The target is YisX, an uncharacterized protein from Bacillus subtilis: MNKIAIQKPNIPENLQTADFHDAVTQDDVISMHLFEDCTICGEDIERLCVEKTVFRNVVFIDVSFRHIELTDVIFEKCDLSNADFSGAVIHRTSVKQSKMVGMNVAEATLRNVSFEECHGHFSSFSYSNMKQVRFDHCALMQSECSDTVLQQTHFDGCELEGASFTGTSLQNMDISTCRFEQLHVSLDKLKGCKIAPEHAIAFARALGAVIV

The starting design is a 94-residue minibinder: MSVEEVAERIAEAIEERGFEVEVVVLPSFPDHIYEQAFATLELDEDEIDDVREAVEEAAEELVEEVGYDDLFVNFNVRYIGGTLKGYVTVEVRK

Here is the predicted structure of the unmutated complex.
Amino acid sequence: MNKIAIQKPNIPENLQTADFHDAVTQDDVISMHLFEDCTICGEDIERLCVEKTVFRNVVFIDVSFRHIELTDVIFEKCDLSNADFSGAVIHRTSVKQSKMVGMNVAEATLRNVSFEECHGHFSSFSYSNMKQVRFDHCALMQSECSDTVLQQTHFDGCELEGASFTGTSLQNMDISTCRFEQLHVSLDKLKGCKIAPEHAIAFARALGAVIV
Amino acid sequence: MSVEEVAERIAEAIEERGFEVEVVVLPSFPDHIYEQAFATLELDEDEIDDVREAVEEAAEELVEEVGYDDLFVNFNVRYIGGTLKGYVTVEVRK
Repeated sequence: MNKIAIQKPNIPENLQTADFHDAVTQDDVISMHLFEDCTICGEDIERLCVEKTVFRNVVFIDVSFRHIELTDVIFEKCDLSNADFSGAVIHRTSVKQSKMVGMNVAEATLRNVSFEECHGHFSSFSYSNMKQVRFDHCALMQSECSDTVLQQTHFDGCELEGASFTGTSLQNMDISTCRFEQLHVSLDKLKGCKIAPEHAIAFARALGAVIV
Repeated sequence: MSVEEVAERIAEAIEERGFEVEVVVLPSFPDHIYEQAFATLELDEDEIDDVREAVEEAAEELVEEVGYDDLFVNFNVRYIGGTLKGYVTVEVRK
């Protein structure tokens, strides 16, 4: 399958600025806002809807946004570590130069999403459905991407040491530009997966071979 | 206190309970107001409460030294490739 372009967030030029609490409507919607240089702490809002919004240099501490819906959103230089976005629906969203250590994105649906230069150690995307998603030069060591559907999804220049794709098809995926010595995979789901020569050694070790 | 010093103090508290702990300091991003590190270990499910207690005790002392709004510590566990991993994230205001 040929690579398909990822649709970028469509964000208007004039965005409102407000504190988080003032921006959230009574129906749990944030629309057309810029959050900059602030901390969002201790929030628990199920089914928060965010659209046409930019978060720049925002730290999220102790937040639970289960089933969050993101449409046309940018996170730039944010800290989403340990944030709970489980069950999210994410469309046309860009995450740049951000920390996502231990972030929970399990059971999510991602469409037209890019992660660029992010740090996502221990992050979870398990049981997710991804279509037209790109991870570009992200650190994803010991992340979980098990039992996930990957369609038109790319990993370019990522650090994947110890990451798990158990139960996830890597058929025809190209991970040759990624770095790892160990990767948890389902060996029956690798047909056509493109790897670099050094990656073959890792899979031989996983099969019990001793490399001399 | 640097984020590395805080993470090492937490790691020492966990190590006193008999665990081996690794500390990793993440690179600074421009304009971030917190530095981040994490401590990681392997453990069994019946050891989670012991580790959490060690982390919470150390964090309570460190918050008094660093400042309530200047330090955030979270302990989580996750299965990764069939192995239970514990990790403690540490954030310290610049």

The site spans strands and loops of the target. It offers hydrophobic surface at V59, I61, V101 and F122, a polar stretch at D79, S81 and N82, the lysines K77 and K99, and a polar edge at Q142 and E144. The binder meets it mainly with strands 2, 3 and 4 and the loop before strand 2. All structures and binding effects here are computed, so experiments might tell a different story.

Each variant is compared with its parent, the best design so far, and replacements carry forward only where stated.

## Variant 1: positions 34 and 80

Y34->W + I80->T is expected to hurt. On binder strand 2, tryptophan stays against target V59 but trades a backbone hydrogen bond to target K99 for a bond to target T39. On strand 3, threonine bonds to the backbone of target Q142 but gives up isoleucine's contact with target F122. Either replacement could be responsible.

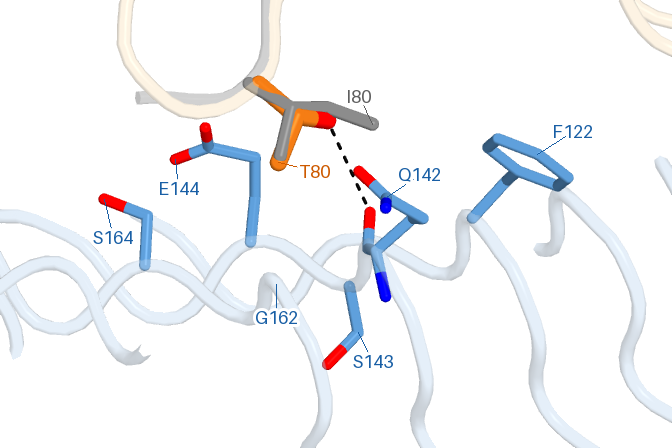
I80->T near target F122, Q142 and E144, with the old side chain gray, the new one orange and target residues blue. Each close-up shows one of several predicted models, with close polar atoms joined by dashes; the text goes by what most predictions agree on, which may be fewer bonds.

## Variant 2: position 78

R78->S brings a predicted loss. From strand 3, arginine hydrogen-bonds to the backbone of target F122 and rests against target S124. Serine only grazes target E144 and is probably too short to reach those partners.

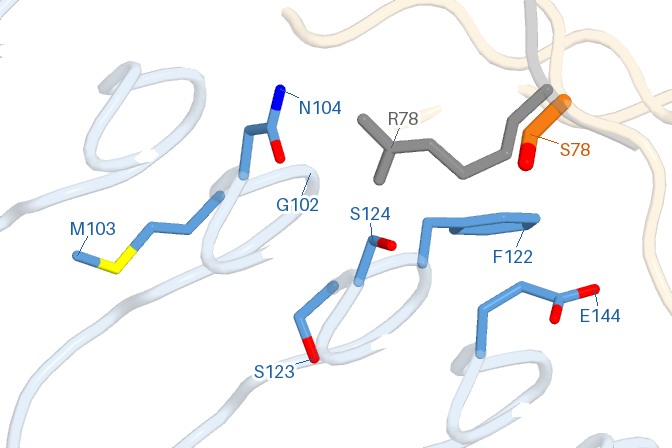
R78->S with target G102, F122, S124 and E144.

## Variant 3: positions 36 and 80

With Q36->K + I80->L, the modelled interaction gets much weaker. Lysine on strand 2 keeps glutamine's hydrogen bond to target S81 and adds a salt bridge to target D79. Leucine, however, loses target F122, and the neighboring binder G81 loses its backbone bond to target E144. The two effects cannot be separated, but a new salt bridge evidently guarantees nothing.

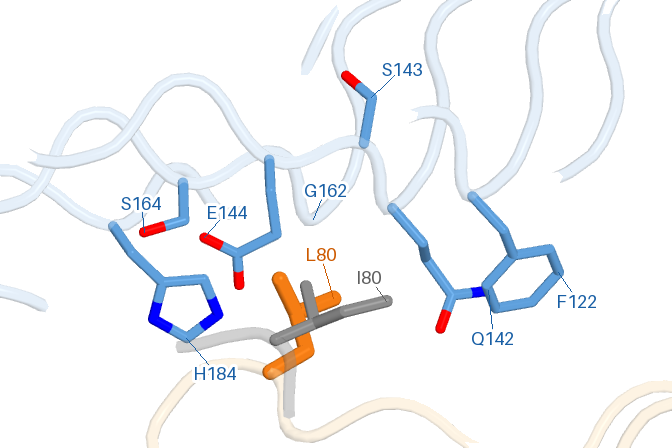
I80->L with target F122, Q142 and E144.

## Variant 4: position 34

Y34->F leaves predicted binding about the same. Phenylalanine preserves both the packing against target V59 and the backbone bond to target K99, which suggests that tyrosine's hydroxyl contributes little.

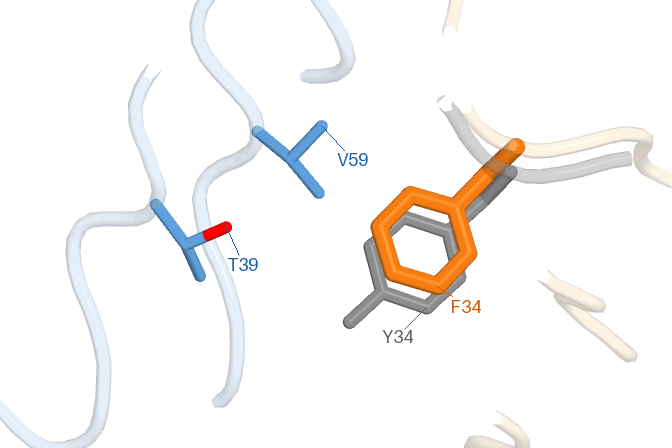
Y34->F beside target T39 and V59.

## Variant 5: position 87

Y87->H probably weakens the modelled interaction. Tyrosine on strand 4 covers target G102 and F122, whereas histidine lies against target V101 and F122. The smaller, more polar ring may cover this patch less well.

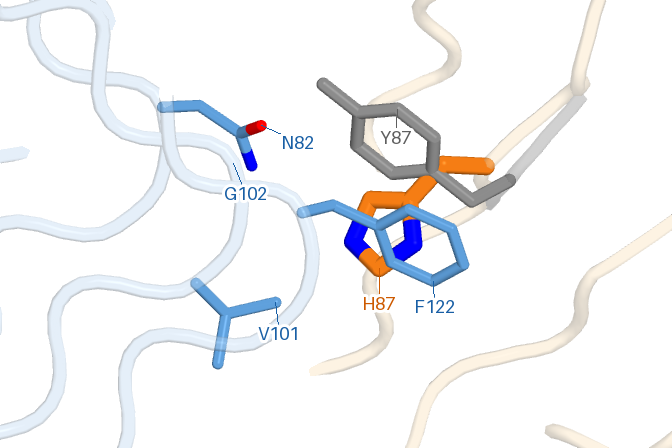
Y87->H with target N82, V101, G102 and F122.

## Variant 6: position 80

I80->T on its own is expected to hurt. Threonine gains hydrogen bonds to target Q142 and E144 but leaves target F122, while binder G81 and K85 lose their own bonds to that polar edge. The new bonds may merely substitute for old ones, leaving the lost hydrophobic contact uncompensated. This replacement could account for the result of variant 1.

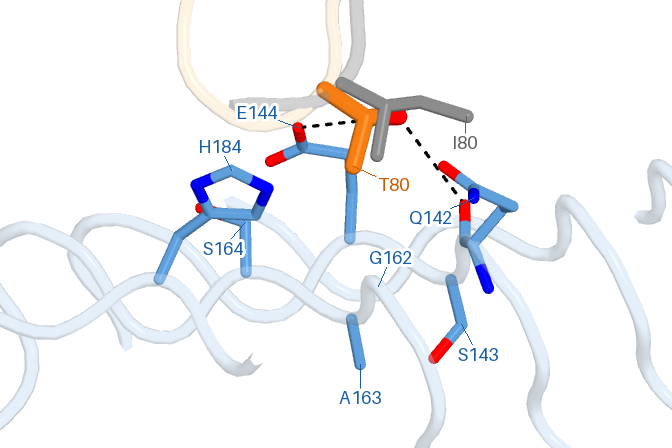
I80->T beside target Q142, S143 and E144.

## Variant 7: position 87

The modelled interaction gets weaker with Y87->Q. Glutamine hydrogen-bonds to target N82 and still touches target F122, but no longer covers target G102. Binder F38 and I80 also lose contact with target F122, so a large ring here may support the surrounding hydrophobic cluster.

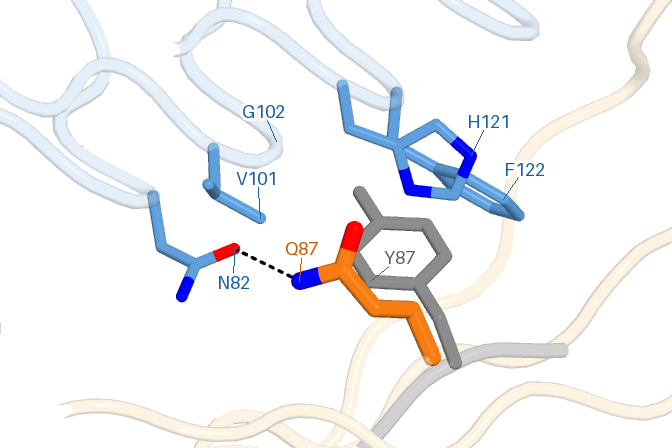
Y87->Q with target N82, G102 and F122.

## Variant 8: position 79

Y79->N makes little predicted difference. Although this strand 3 position lies between binder R78 and I80, both side chains only brush target E144. Neighbors in a strand point to opposite faces, which likely explains the tolerance.

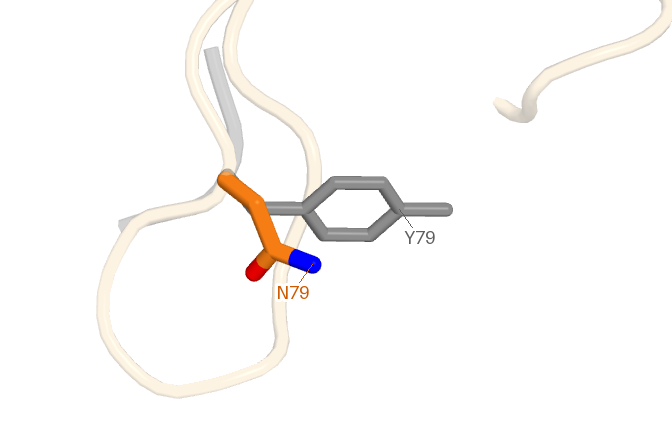
Y79->N, with no target residue close enough to be drawn.

## Variant 9: position 36

Q36->E gives a large predicted loss. Glutamate abandons the hydrogen bond to target S81 for a salt bridge with target K99 and a bond to target H119. In the binder loop, P27, F29 and D31 lose contacts with target H119, K99 and N57, respectively. Since glutamine and glutamate are nearly the same size, the charge seems to be what disturbs the fit.

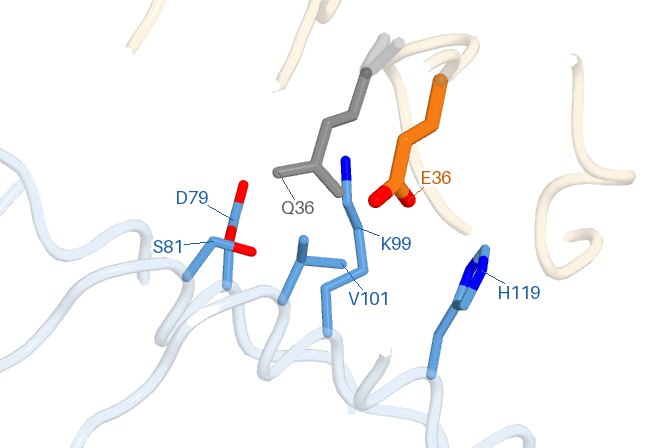
Q36->E among target D79, S81, K99 and H119.

## Variant 10: position 74

N74->Q is expected to help slightly. Asparagine on strand 3 hardly reaches target D62 and N82, while glutamine settles against target N82, presumably thanks to its extra methylene. This variant becomes the parent.

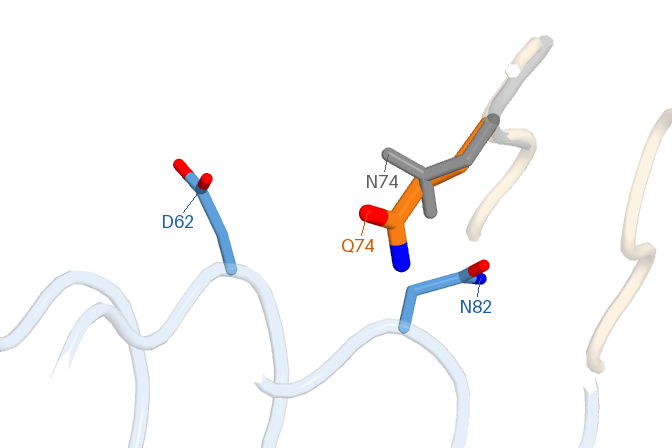
N74->Q beside target D62 and N82.

## Variant 11: positions 80 and 91

I80->Y + E91->Y weakens the modelled interaction. On strand 4, Y91 lies against target D79 and removes a close pairing of negative charges, which looks favorable. Meanwhile Y80 bonds to the backbone of target F122, and binder R78 loses its own bond there. The bulky ring may displace the arginine, though neither replacement is tested alone.

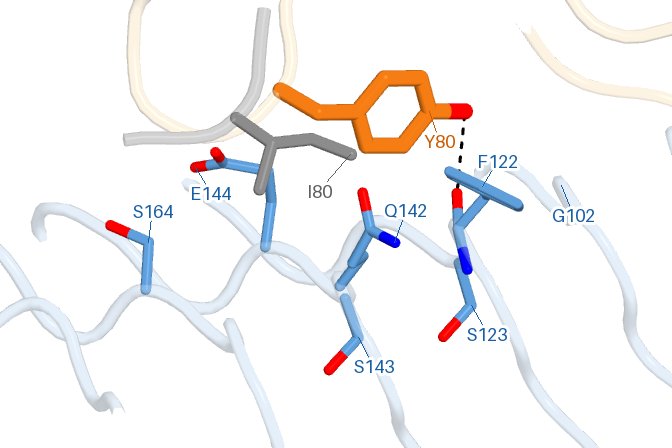
I80->Y with target F122, Q142 and E144.

## Variant 12: positions 33 and 34

For I33->E + Y34->W, the prediction is a loss. The loop isoleucine skims target D37, T39 and N57, whereas glutamate finds no lasting partner, perhaps because target D37 repels it. Tryptophan keeps target V59 but again lacks the backbone bond to target K99. Either could carry the cost.

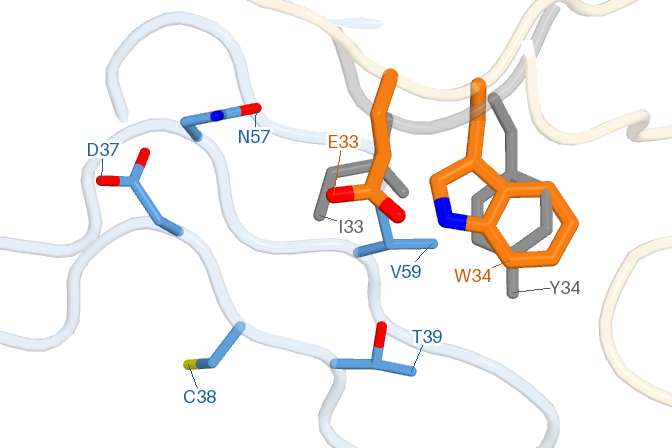
I33->E + Y34->W near target D37, T39, N57 and V59.

## Variant 13: positions 32 and 35

H32->D + E35->W is expected to hurt. The loop histidine lies against target K77 and K99 and bonds to the backbone of the former. Aspartate exchanges these contacts for a salt bridge with target K99, and binder D31 loses its bridge to target K77. On strand 2, tryptophan makes no stable contact and removes a glutamate that grazes target K99, possibly sacrificing some attraction.

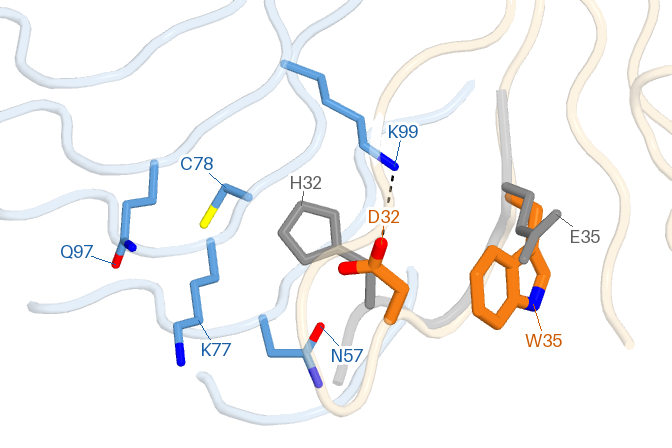
H32->D + E35->W near target N57, K77 and K99.

## Variant 14: position 32

H32->E gives a large predicted gain. Glutamate replaces histidine's contacts with a salt bridge to target K99. Binder F29 now lies against target N57 and K77, and binder I33 against target D37, although binder D31 loses its salt bridge.

Aspartate bridges to the same lysine in variant 13, so the bridge alone does not explain both results. Glutamate's longer reach may seat the loop better, or E35->W may mask a benefit of aspartate. E32 joins Q74 in the parent.

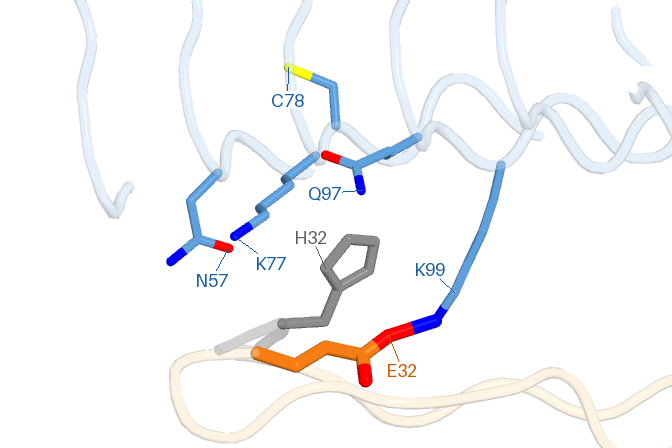
H32->E near target N57, K77 and K99.

## Variant 15: position 78

With R78->L, the modelled interaction gets weaker. Leucine touches target F122 but cannot hydrogen-bond to its backbone, and it loses arginine's packing against target S124 and E144. Together with the serine result, this suggests that the position needs both length and a hydrogen-bond donor.

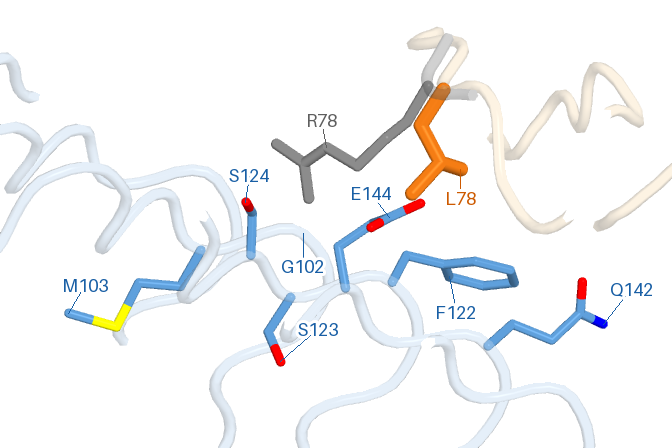
R78->L with target F122, S124 and E144.

## Variant 16: positions 38 and 78

F38->W + R78->T is expected to hurt badly. On strand 2, tryptophan keeps target V101 and H121 and adds a bond to the latter, but loses target F122. Threonine scarcely reaches that residue and lacks arginine's bond to its backbone. Both replacements thus retreat from target F122, a plausible cause, though tryptophan's share is unknown.

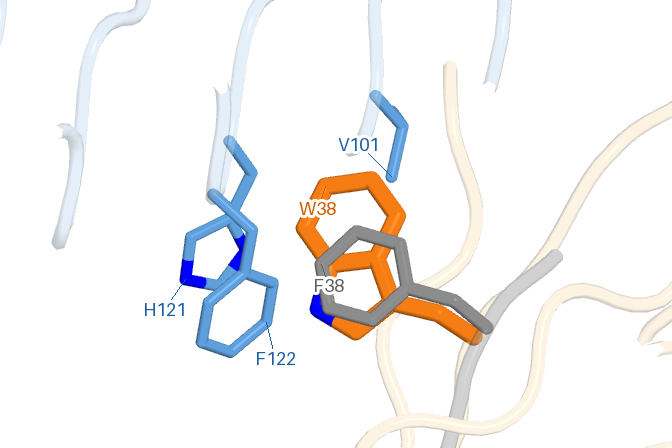
F38->W beside target V101, H121 and F122.

## Variant 17: positions 87 and 91

With Y87->W + E91->R, the modelled interaction gets stronger. Tryptophan covers target G102 and F122 as tyrosine does, and adds a hydrogen bond to target N82. Arginine turns the like-charge pairing with target D79 into a salt bridge, lies against target I61 and bonds to the backbones of target F60 and S81. Both look useful, but this comparison cannot divide the credit. Both enter the parent.

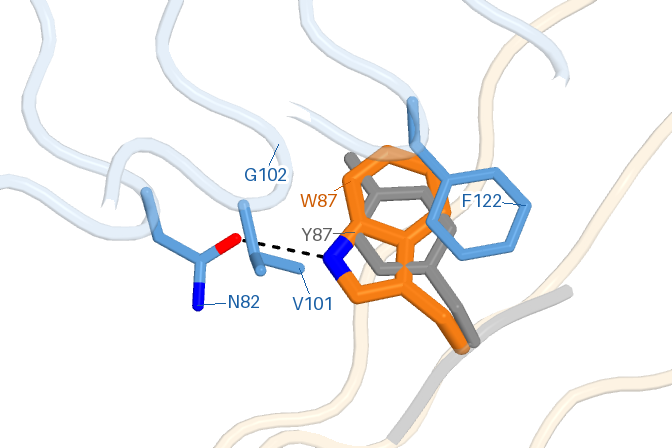
Y87->W with target N82, V101, G102 and F122.

## Variant 18: position 91

R91->E leaves the modelled interaction essentially unchanged. Restoring glutamate removes arginine's contacts and puts a negative charge back near target D79, so the contacts do not explain the result. The reversal does point to W87 as the likely source of the preceding gain, perhaps because indole combines a broad ring with a hydrogen-bond donor. The parent keeps R91.

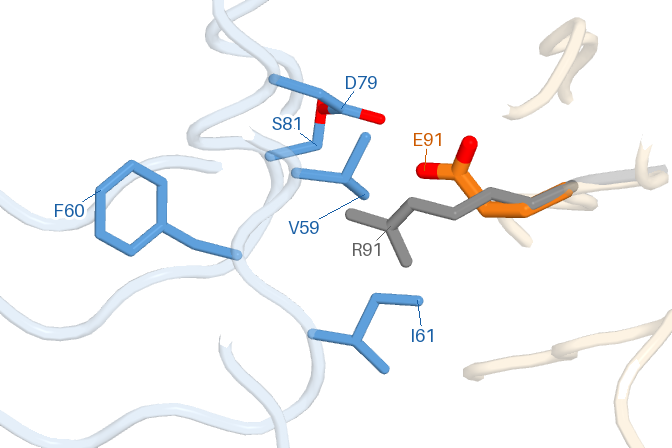
R91->E near target F60, I61, D79 and S81.

## Variant 19: position 89

T89->N is predicted to be roughly neutral. Threonine on strand 4 hydrogen-bonds to target N82, while asparagine only brushes target S81, N82 and V101. Binder Q74 and W87 also bond to target N82, which may make threonine's bond dispensable. The parent keeps T89.

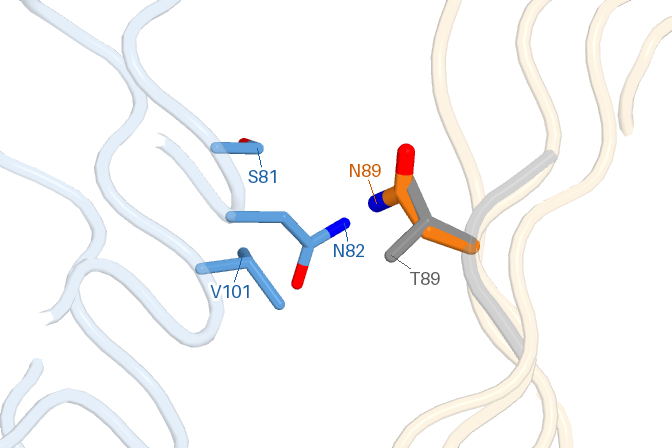
T89->N beside target S81, N82 and V101.

## The best design and what YisX wants

The best design is variant 17, which carries H32->E + N74->Q + Y87->W + E91->R and shows a large predicted gain over the start, with a confidently modelled interface.

Its sequence is: MSVEEVAERIAEAIEERGFEVEVVVLPSFPDEIYEQAFATLELDEDEIDDVREAVEEAAEELVEEVGYDDLFVQFNVRYIGGTLKGWVTVRVRK

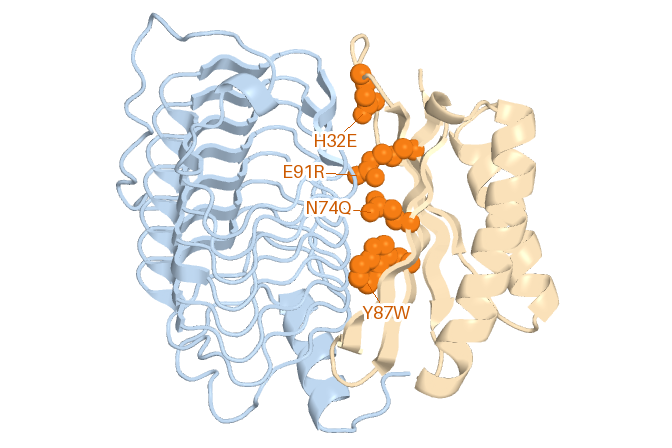
The final complex, with the target pale blue, the binder pale orange and side chains that differ from the start as orange spheres.

The predictions favor a binder that surrounds target F122. That means a large aromatic at binder position 87, preferably tryptophan, isoleucine at 80, and arginine at 78 to reach the target backbone, with F38 packing alongside. Toward target K99 and S81, they favor glutamate at binder position 32 and neutral glutamine at 36. Glutamine at 74 adds a little against target N82, and either tyrosine or phenylalanine at 34 suits target V59. Binder positions 79, 89 and 91 tolerate the single replacements tried.

The predictions argue against shorter side chains at 78, threonine at 80, smaller polar residues at 87 and especially glutamate at 36. Lysine at 36, leucine or tyrosine at 80, and tryptophan at 34, 35 or 38 are suspect, but appear only in pairs. Above all, they caution against buying a new hydrogen bond or salt bridge at the cost of contact with target F122.